# Antibody variants against a gammaproteobacterial GTP-binding protein

This site on a GTP-binding protein from Gammaproteobacteria posed a problem of mixed chemistry. Its helices and loops placed acidic and basic side chains among histidines and small nonpolar patches, so an antibody Fv had to cover the surface without stranding charged groups away from water.

Target sequence: MPLEHHALEREFPDDHATMHELLQHNVHFARLAAEYHHLDTRIYEVEDGRHALDDLQLHSLKMKRVALKDEIAQLLRAHQGG

Starting Fv: VH: QVQLQESGPGLVKPSETLSLTCTVSGFFSYIISYHWVRQAPGKGLEWLGVILYPGIANYNTPFTSRLTISVDTSKNQFSLKLSSVTAADTAVYYCARRESSDFAHWGQGTLVTVSS VL: EIVLTQSPDFQSVTPKEKVTITCRASQSVDSFLHWYQQKPDQSPKLLIKHASTLESGIPSRFSGSGSGTDFTLTINSLEAEDAATYYCQQQEFIQLTFGQGTKLEIK

Here is the predicted structure of the unmutated complex.
């Protein structure tokens, strides 16, 4: 079974139009999206076996990913006006 | 196998926009990112920014007001535009591809001189 | 911003000797630290990835070690073609940074 990455478009399947607009026009959103993507690819690397981290280090990365996802979710909801 | 080639003007006037294109032999995917790195004569490497799939850019903080990186996947190209240039922007500009976790693939670099 | 500080800035070395270059990060980068070699008028070349993994095609006289904030590149039995500038680079954070470089010259 191939490993799964957690791309923002998969995590927010109902928000693609809003994400596309924010990526083009909101510098803060674009920065967070880039940070999320970067972090997700590092986690993928570890889980794919290309890089070794201990369990605590990997857990820390995954917690940071959740925090970024939550921050992104807040921006998406705010843009849509609820 | 993977090749990157920078192209664009080698001379740019002060206050104008520096514009470069990197042509990549290969595909864009989630785990691959494309970067611009520059090196002023006699100086070290300076990371400028990245474009991530599917088009998310992130820039080195001092450049956020002047720098745009974009991608055209149909042409296998990504580009750099740096506005309001000065002599301090004179450098060799490299494009580089992060495949997986590291920069294994670099263009050969192109010198851009900012001079009136 | 993560600052990477290399030591030394410059070293003149004798062939066949062991050379050690250090890279210190201002905060932990775990093992997301890479080493590059750059010869004059050439693009950087990847030597070591993830602190200690030798890139394919790189001679075994090169090795890397460390994690967190302190990293070392070692060249065992230096050869003339190893005269170059060496850079460390971190990718723990999206804002990538390079060390200032270490220039090696042959005596």
């Amino acid at each position: 079974m191939p490993l799964e990455h957690h791309a923002l478009e998969r995590e927010f399947p109902d928000d693609h139009a809003t994400m596309h607009e924010l990526l083009q026009h909101n510098v803060h959103f674009a920065r967070l999206a880039a940070e999320y993507h970067h972090l997700d690819t590092r986690i993928y690397e570890v889980e794919d076996g290309r890089h070794a981290l201990d369990d605590l280090q990997l857990h820390s990365l995954k917690m940071k990913r959740v925090a970024l996802k939550d921050e992104i979710a807040q921006l998406l909801r705010a843009h849509q006006g609820g | 196998q993977v090749q990157l080639q920078e192209s664009g003007p080698g001379l740019v006037k002060p206050s104008e926009t520096l514009s470069l294109t990197c042509t990549v032999s290969g595909f864009f995917s989630y785990i691959i990112s494309y970067h611009w790195v520059r090196q002023a004569p006699g100086k070290g490497l300076e990371w400028l920014g990245v474009i991530l799939y599917p088009g998310i850019a992130n820039y080195n903080t001092p450049f956020t007001s002047r720098l745009t990186i974009s991608v055209d996947t149909s042409k296998n190209q990504f580009s750099l535009k740096l506005s309001s240039v000065t002599a301090a922007d004179t450098a060799v500009y490299y494009c580089a591809r992060r495949e997986s976790s590291d920069f294994a693939h670099w263009g050969q670099g192109t010198l851009v001189t900012v001079s009136s | 911003e993560i600052v990477l500080t290399q030591s030394p800035d410059f070293q003149s070395v004798t062939p066949k000797e062991k050379v050690t270059i250090t890279c210190r990060a201002s905060q932990s980068v775990d093992s997301f630290l890479h080493w590059y070699q750059q010869k004059p008028d050439q693009s950087p070349k990847l030597l070591i990835k993830h602190a200690s993994t030798l890139e394919s095609g790189i001679p075994s006289r090169f090795s890397g070690s460390g994690s967190g904030t302190d990293f070392t590149l070692t060249i065992n039995s230096l050869e003339a073609e190893d005269a170059a500038t060496y850079y460390c680079q971190q990718q723990e954070f999206i804002q990538l940074t390079f060390g200032q470089g270490t220039k090696l010259e042959i005596k």

All structures and binding outcomes here were predicted, not measured. Residues are numbered sequentially along each chain.

## Round 1: heavy-chain I31Q

Carrying I31Q, the binder was predicted to attach about as firmly as the starting design. Glutamine kept this CDR-H1 position's packing against target Y44 and also reached H5, but the mutation was not retained.

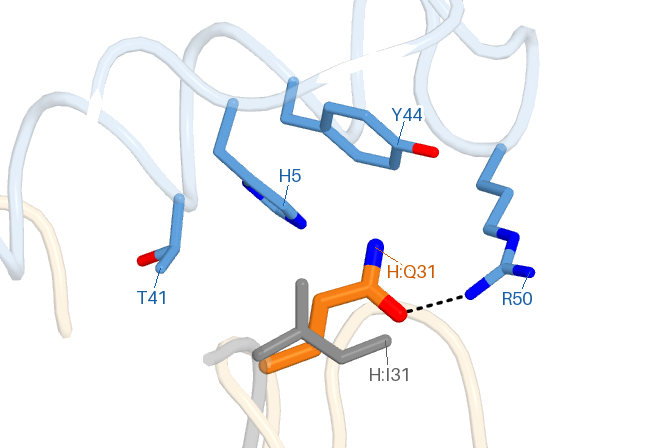
Heavy-chain I31Q, with the old side chain gray, the new one orange, and target H5, T41, Y44 and R50 blue. In every panel, a dashed line is a polar contact in that particular model; a bond that most other predictions lack is treated as absent in the text.

## Round 2: heavy-chain Y30W

Predicted affinity for the Y30W variant fell sharply. The CDR-H1 tyrosine had nestled against target H5, A7, H37, D40 and T41, hydrogen-bonding to D40 and, through its backbone, to H37. The variant could not be placed reliably, perhaps because tryptophan is bulkier and lacks the hydroxyl.

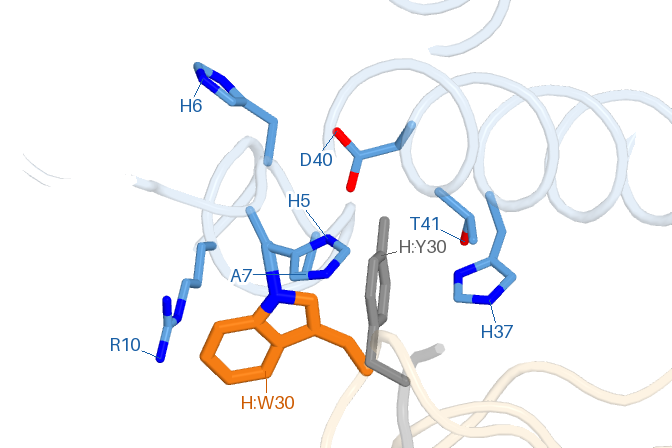
Heavy-chain Y30W near target H5, H37 and D40.

## Round 3: light-chain S31A/F32I

The binder carrying S31A/F32I roughly matched the running best in modelled binding and was set aside. In CDR-L1, alanine lost serine's glancing contact with target H51, while isoleucine kept phenylalanine's contact with target R42 but lost H51 and L53. The contacts did not explain why this cost so little.

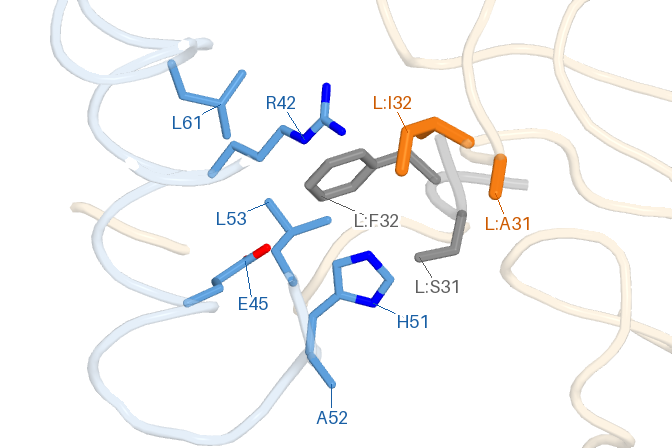
Light-chain S31A/F32I near target R42, H51 and L53.

## Round 4: heavy-chain I31D

I31D amounted to a predicted upgrade to binding and was carried forward. Where isoleucine had rested against target Y44, aspartate only grazed H5, T41 and R50. Its negative charge may have suited target R50, though a salt bridge also appeared elsewhere, between light-chain E92 and target K64.

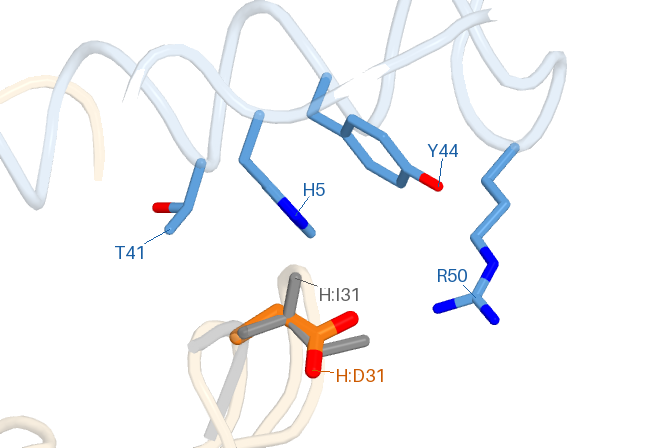
Heavy-chain I31D near target H5, Y44 and R50.

## Round 5: heavy-chain P54N/light-chain Q91D

The computed effect of P54N/Q91D on affinity was beneficial, and both mutations joined the running best. In CDR-H2, asparagine brushed target E9, where proline had made no lasting contact. Neighbouring heavy-chain Y53 gained a hydrogen bond to target E9 and packing against H37. In CDR-L3, aspartate preserved glutamine's backbone hydrogen bond to target H38. Neither mutation could be credited alone.

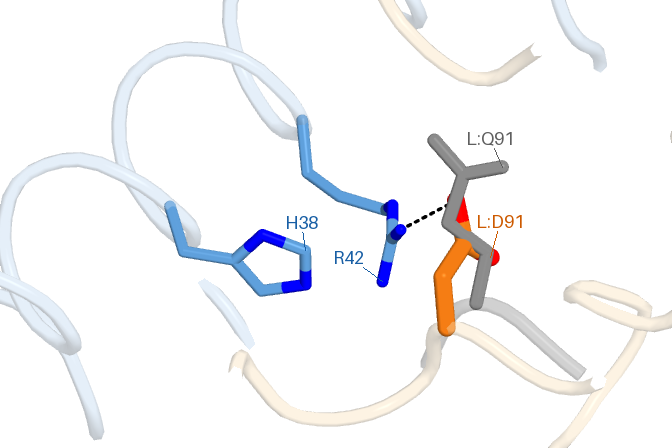
Light-chain Q91D near target H38 and R42.

## Round 6: heavy-chain Y30T

Y30T rendered the binder far less potent in predicted binding. Threonine merely skimmed target H5 and T41, losing tyrosine's broad packing and hydrogen bonds, probably for lack of reach. Heavy-chain D31 and Y53 also lost their hydrogen bonds to target H5 and E9, respectively.

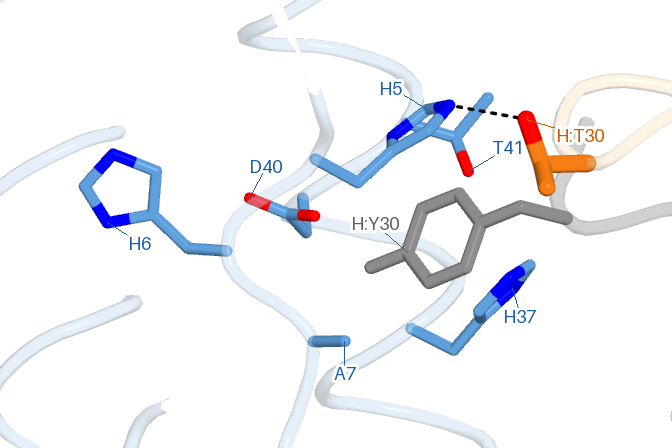
Heavy-chain Y30T near target H5, H37, D40 and T41.

## Round 7: light-chain F32D

With F32D, the binder was expected to attach much less firmly. Phenylalanine had lain against target R42, H51, L53 and L61, whereas the variant had no dependable pose. A short, charged side chain was probably a poor partner for those leucines.

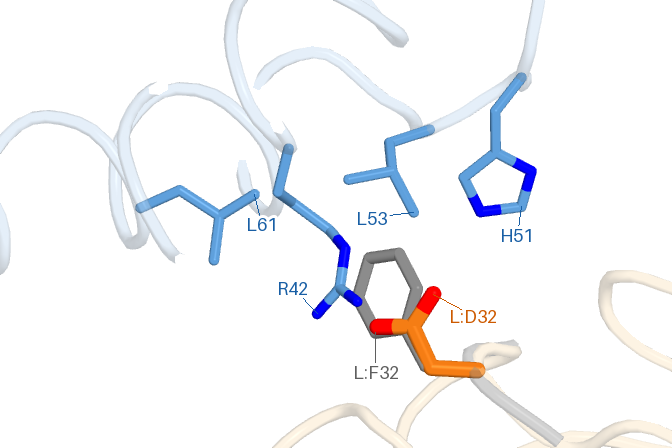
Light-chain F32D, overlaid on the earlier design's pose, near target R42, H51, L53 and L61.

## Round 8: light-chain S31T

Predicted affinity for the S31T variant stayed about the same, so serine remained. Threonine gave up the hydrogen bond to target H51, and other light-chain contacts slipped. Gains elsewhere, including a salt bridge from light-chain E92 to target R42, may have compensated.

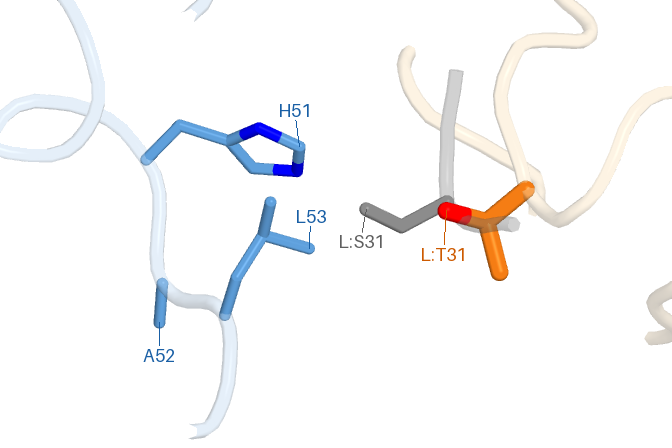
Light-chain S31T near target H51, A52 and L53.

## Round 9: heavy-chain D31R

The binder carrying D31R fell far short of the running best in modelled binding. Arginine traded aspartate's hydrogen bond to target H5 for packing against Y44, and brought positive charge close to target R50. Repulsion was a plausible cause, consistent with aspartate's advantage over the neutral residues.

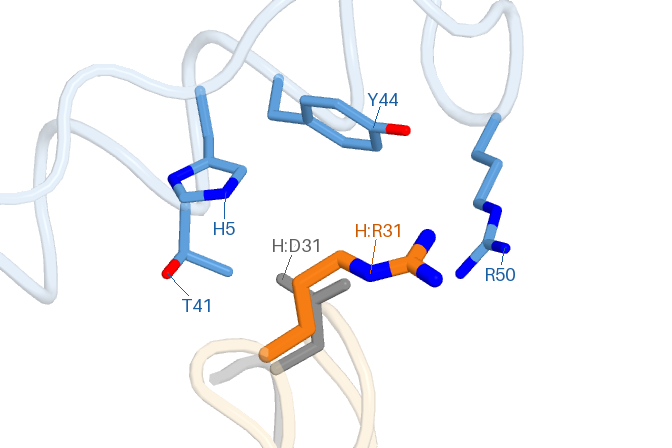
Heavy-chain D31R near target H5, Y44 and R50.

## Round 10: heavy-chain D31K/light-chain D91G

D31K/D91G was a large downgrade to predicted binding. The heavy-chain aspartate had hydrogen-bonded to target H5, and the light-chain one, through its backbone, to target H38. The variant's placement was uncertain. Lysine may have met repulsion and glycine may have loosened CDR-L3, but their effects were not separated.

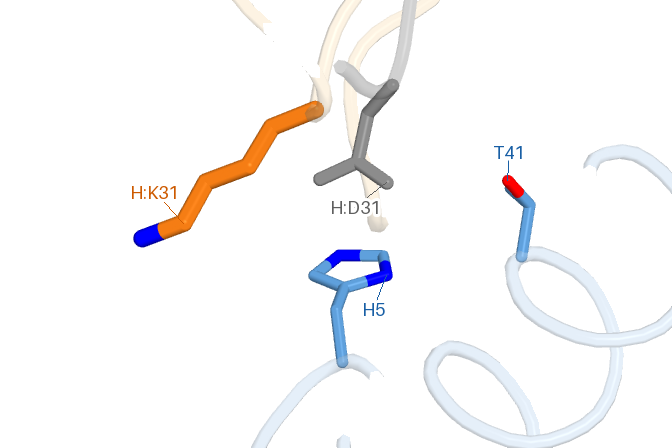
Heavy-chain D31K near target H5 and T41.

## Round 11: light-chain I94S

The expected effect of I94S on affinity was strongly detrimental. This CDR-L3 isoleucine had covered target A34, E35 and H38, and no reliable complex emerged without it. Small, polar serine presumably could not replace that nonpolar surface.

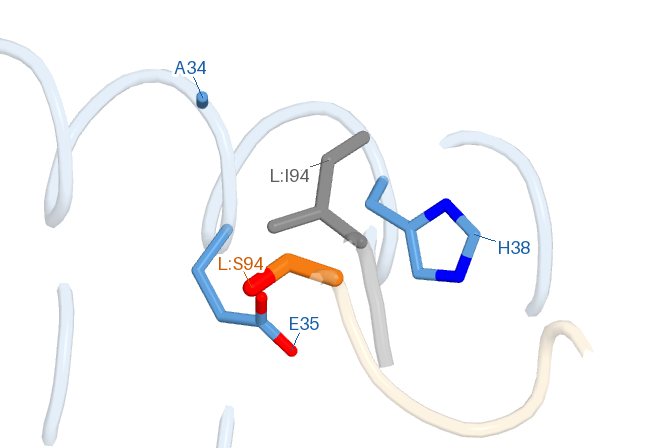
Light-chain I94S, overlaid on the earlier design's pose, near target A34, E35 and H38.

## Round 12: heavy-chain Y30R

Y30R left the binder much weaker in computed binding. Arginine kept the contact with target H5 and the backbone hydrogen bond to H37, but lost the remaining packing and the bond to target D40. Even a charge complementary to that aspartate apparently could not replace tyrosine's fit.

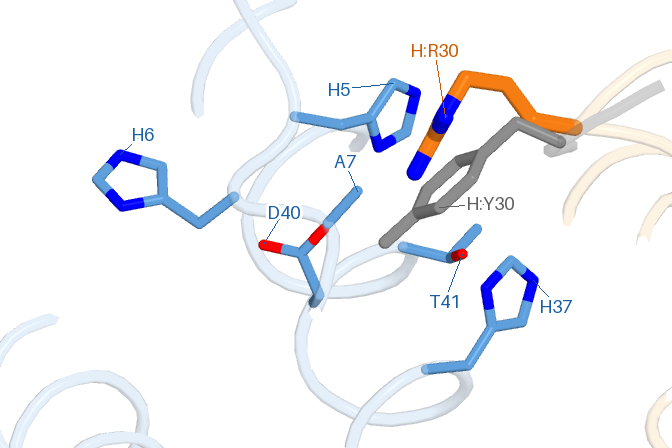
Heavy-chain Y30R near target H5, H37 and D40.

## Round 13: heavy-chain Y30Q

Carrying Y30Q, the binder was predicted to hold far less firmly. Like arginine, glutamine retained only the packing against target H5 and the backbone bond to H37. Hydrogen-bonding capacity alone seemed insufficient without a ring to fill the space and position the donor.

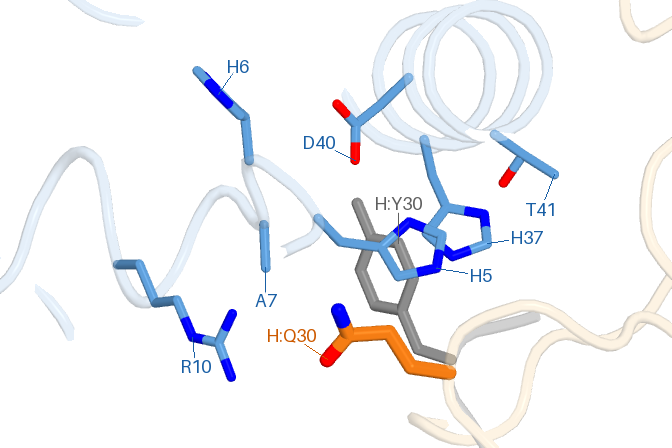
Heavy-chain Y30Q near target H5, A7, H37 and D40.

## Round 14: heavy-chain L52Y

Predicted affinity for the L52Y variant went down. Leucine in CDR-H2 had sat against target A34 and H37, while tyrosine met only H37. Light-chain F93 also lost its backbone hydrogen bond to target H38, suggesting that the larger ring disturbed the fit along this helix.

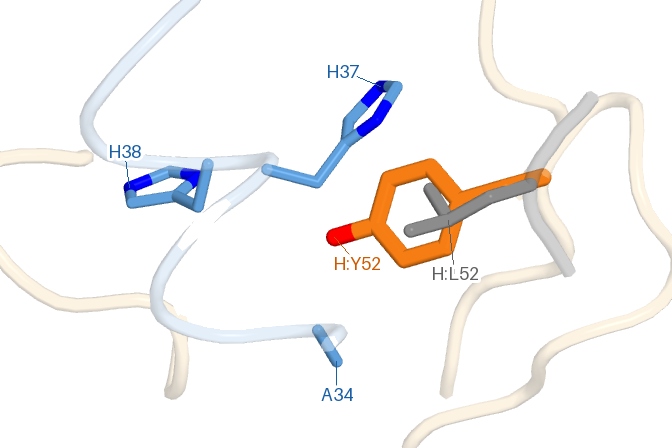
Heavy-chain L52Y near target A34, H37 and H38.

## Round 15: light-chain E92Y

The binder carrying E92Y outperformed the running best in modelled binding and replaced it. Glutamate in CDR-L3 had formed a salt bridge with target K64. Tyrosine hydrogen-bonded to that lysine and also leaned against target L61, so added packing may have outweighed the lost charge pairing.

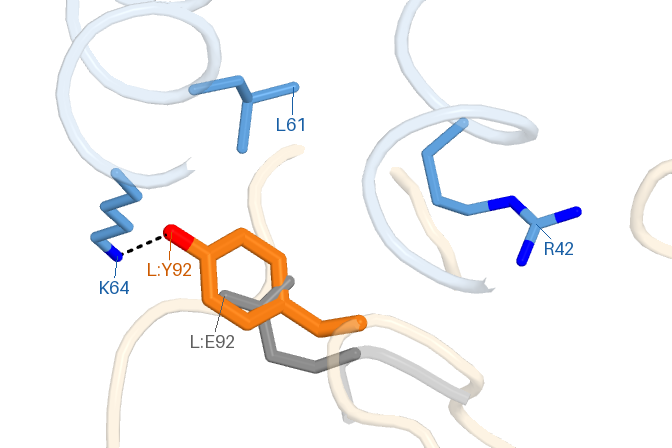
Light-chain E92Y near target R42, L61 and K64.

## Round 16: heavy-chain Y30S/light-chain F32V

Y30S/F32V was a steep downgrade to expected binding and gave no trustworthy pose. Both mutations removed well-packed rings: tyrosine from target H5, A7, H37 and T41, and phenylalanine from target R42, H51, L53 and L61. Earlier rounds suggested that losing tyrosine could suffice, leaving valine's share unknown.

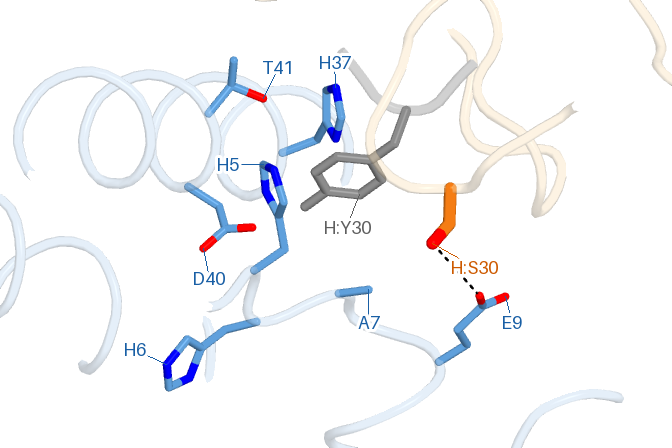
Heavy-chain Y30S near target H5, H37, D40 and T41.

## Heavy-chain I31D/P54N with light-chain Q91D/E92Y

The round 15 variant, carrying these mutations, was the best overall and ranked far above the start in predicted binding.

Final Fv: VH: QVQLQESGPGLVKPSETLSLTCTVSGFFSYDISYHWVRQAPGKGLEWLGVILYNGIANYNTPFTSRLTISVDTSKNQFSLKLSSVTAADTAVYYCARRESSDFAHWGQGTLVTVSS VL: EIVLTQSPDFQSVTPKEKVTITCRASQSVDSFLHWYQQKPDQSPKLLIKHASTLESGIPSRFSGSGSGTDFTLTINSLEAEDAATYYCQQDYFIQLTFGQGTKLEIK

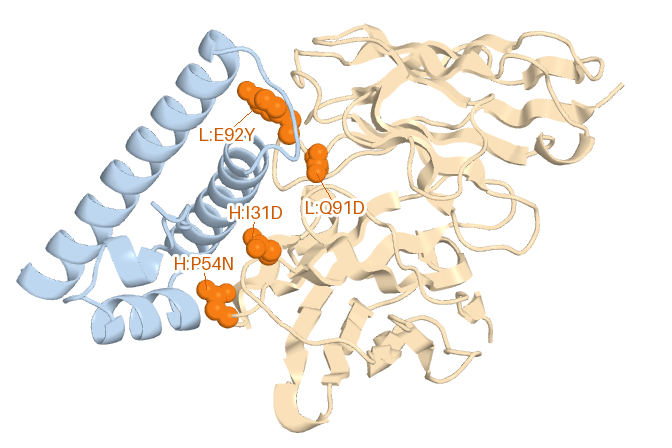
The final complex, with the target pale blue, the binder pale orange, and side chains differing from the start as orange spheres.

The predictions favored tyrosine at heavy-chain 30, with its ring against target H5, A7, H37 and T41 and a hydrogen bond to D40. They also favored hydrophobic side chains along target A34 to H38: leucine at heavy-chain 52 and isoleucine at light-chain 94. Light-chain 32 suited phenylalanine, although isoleucine was tolerated alongside S31A in the starting design.

Among polar contacts, the models preferred aspartate at heavy-chain 31, near target H5 and R50, and tyrosine at light-chain 92, spanning target L61 and K64. Heavy-chain N54 and light-chain D91 were supported only as a pair, while light-chain 31 accepted other small residues. The predictions argued against replacing heavy-chain Y30, placing positive charge at heavy-chain 31 or a bulky ring at heavy-chain 52, and making light-chain 32 or 94 small and polar.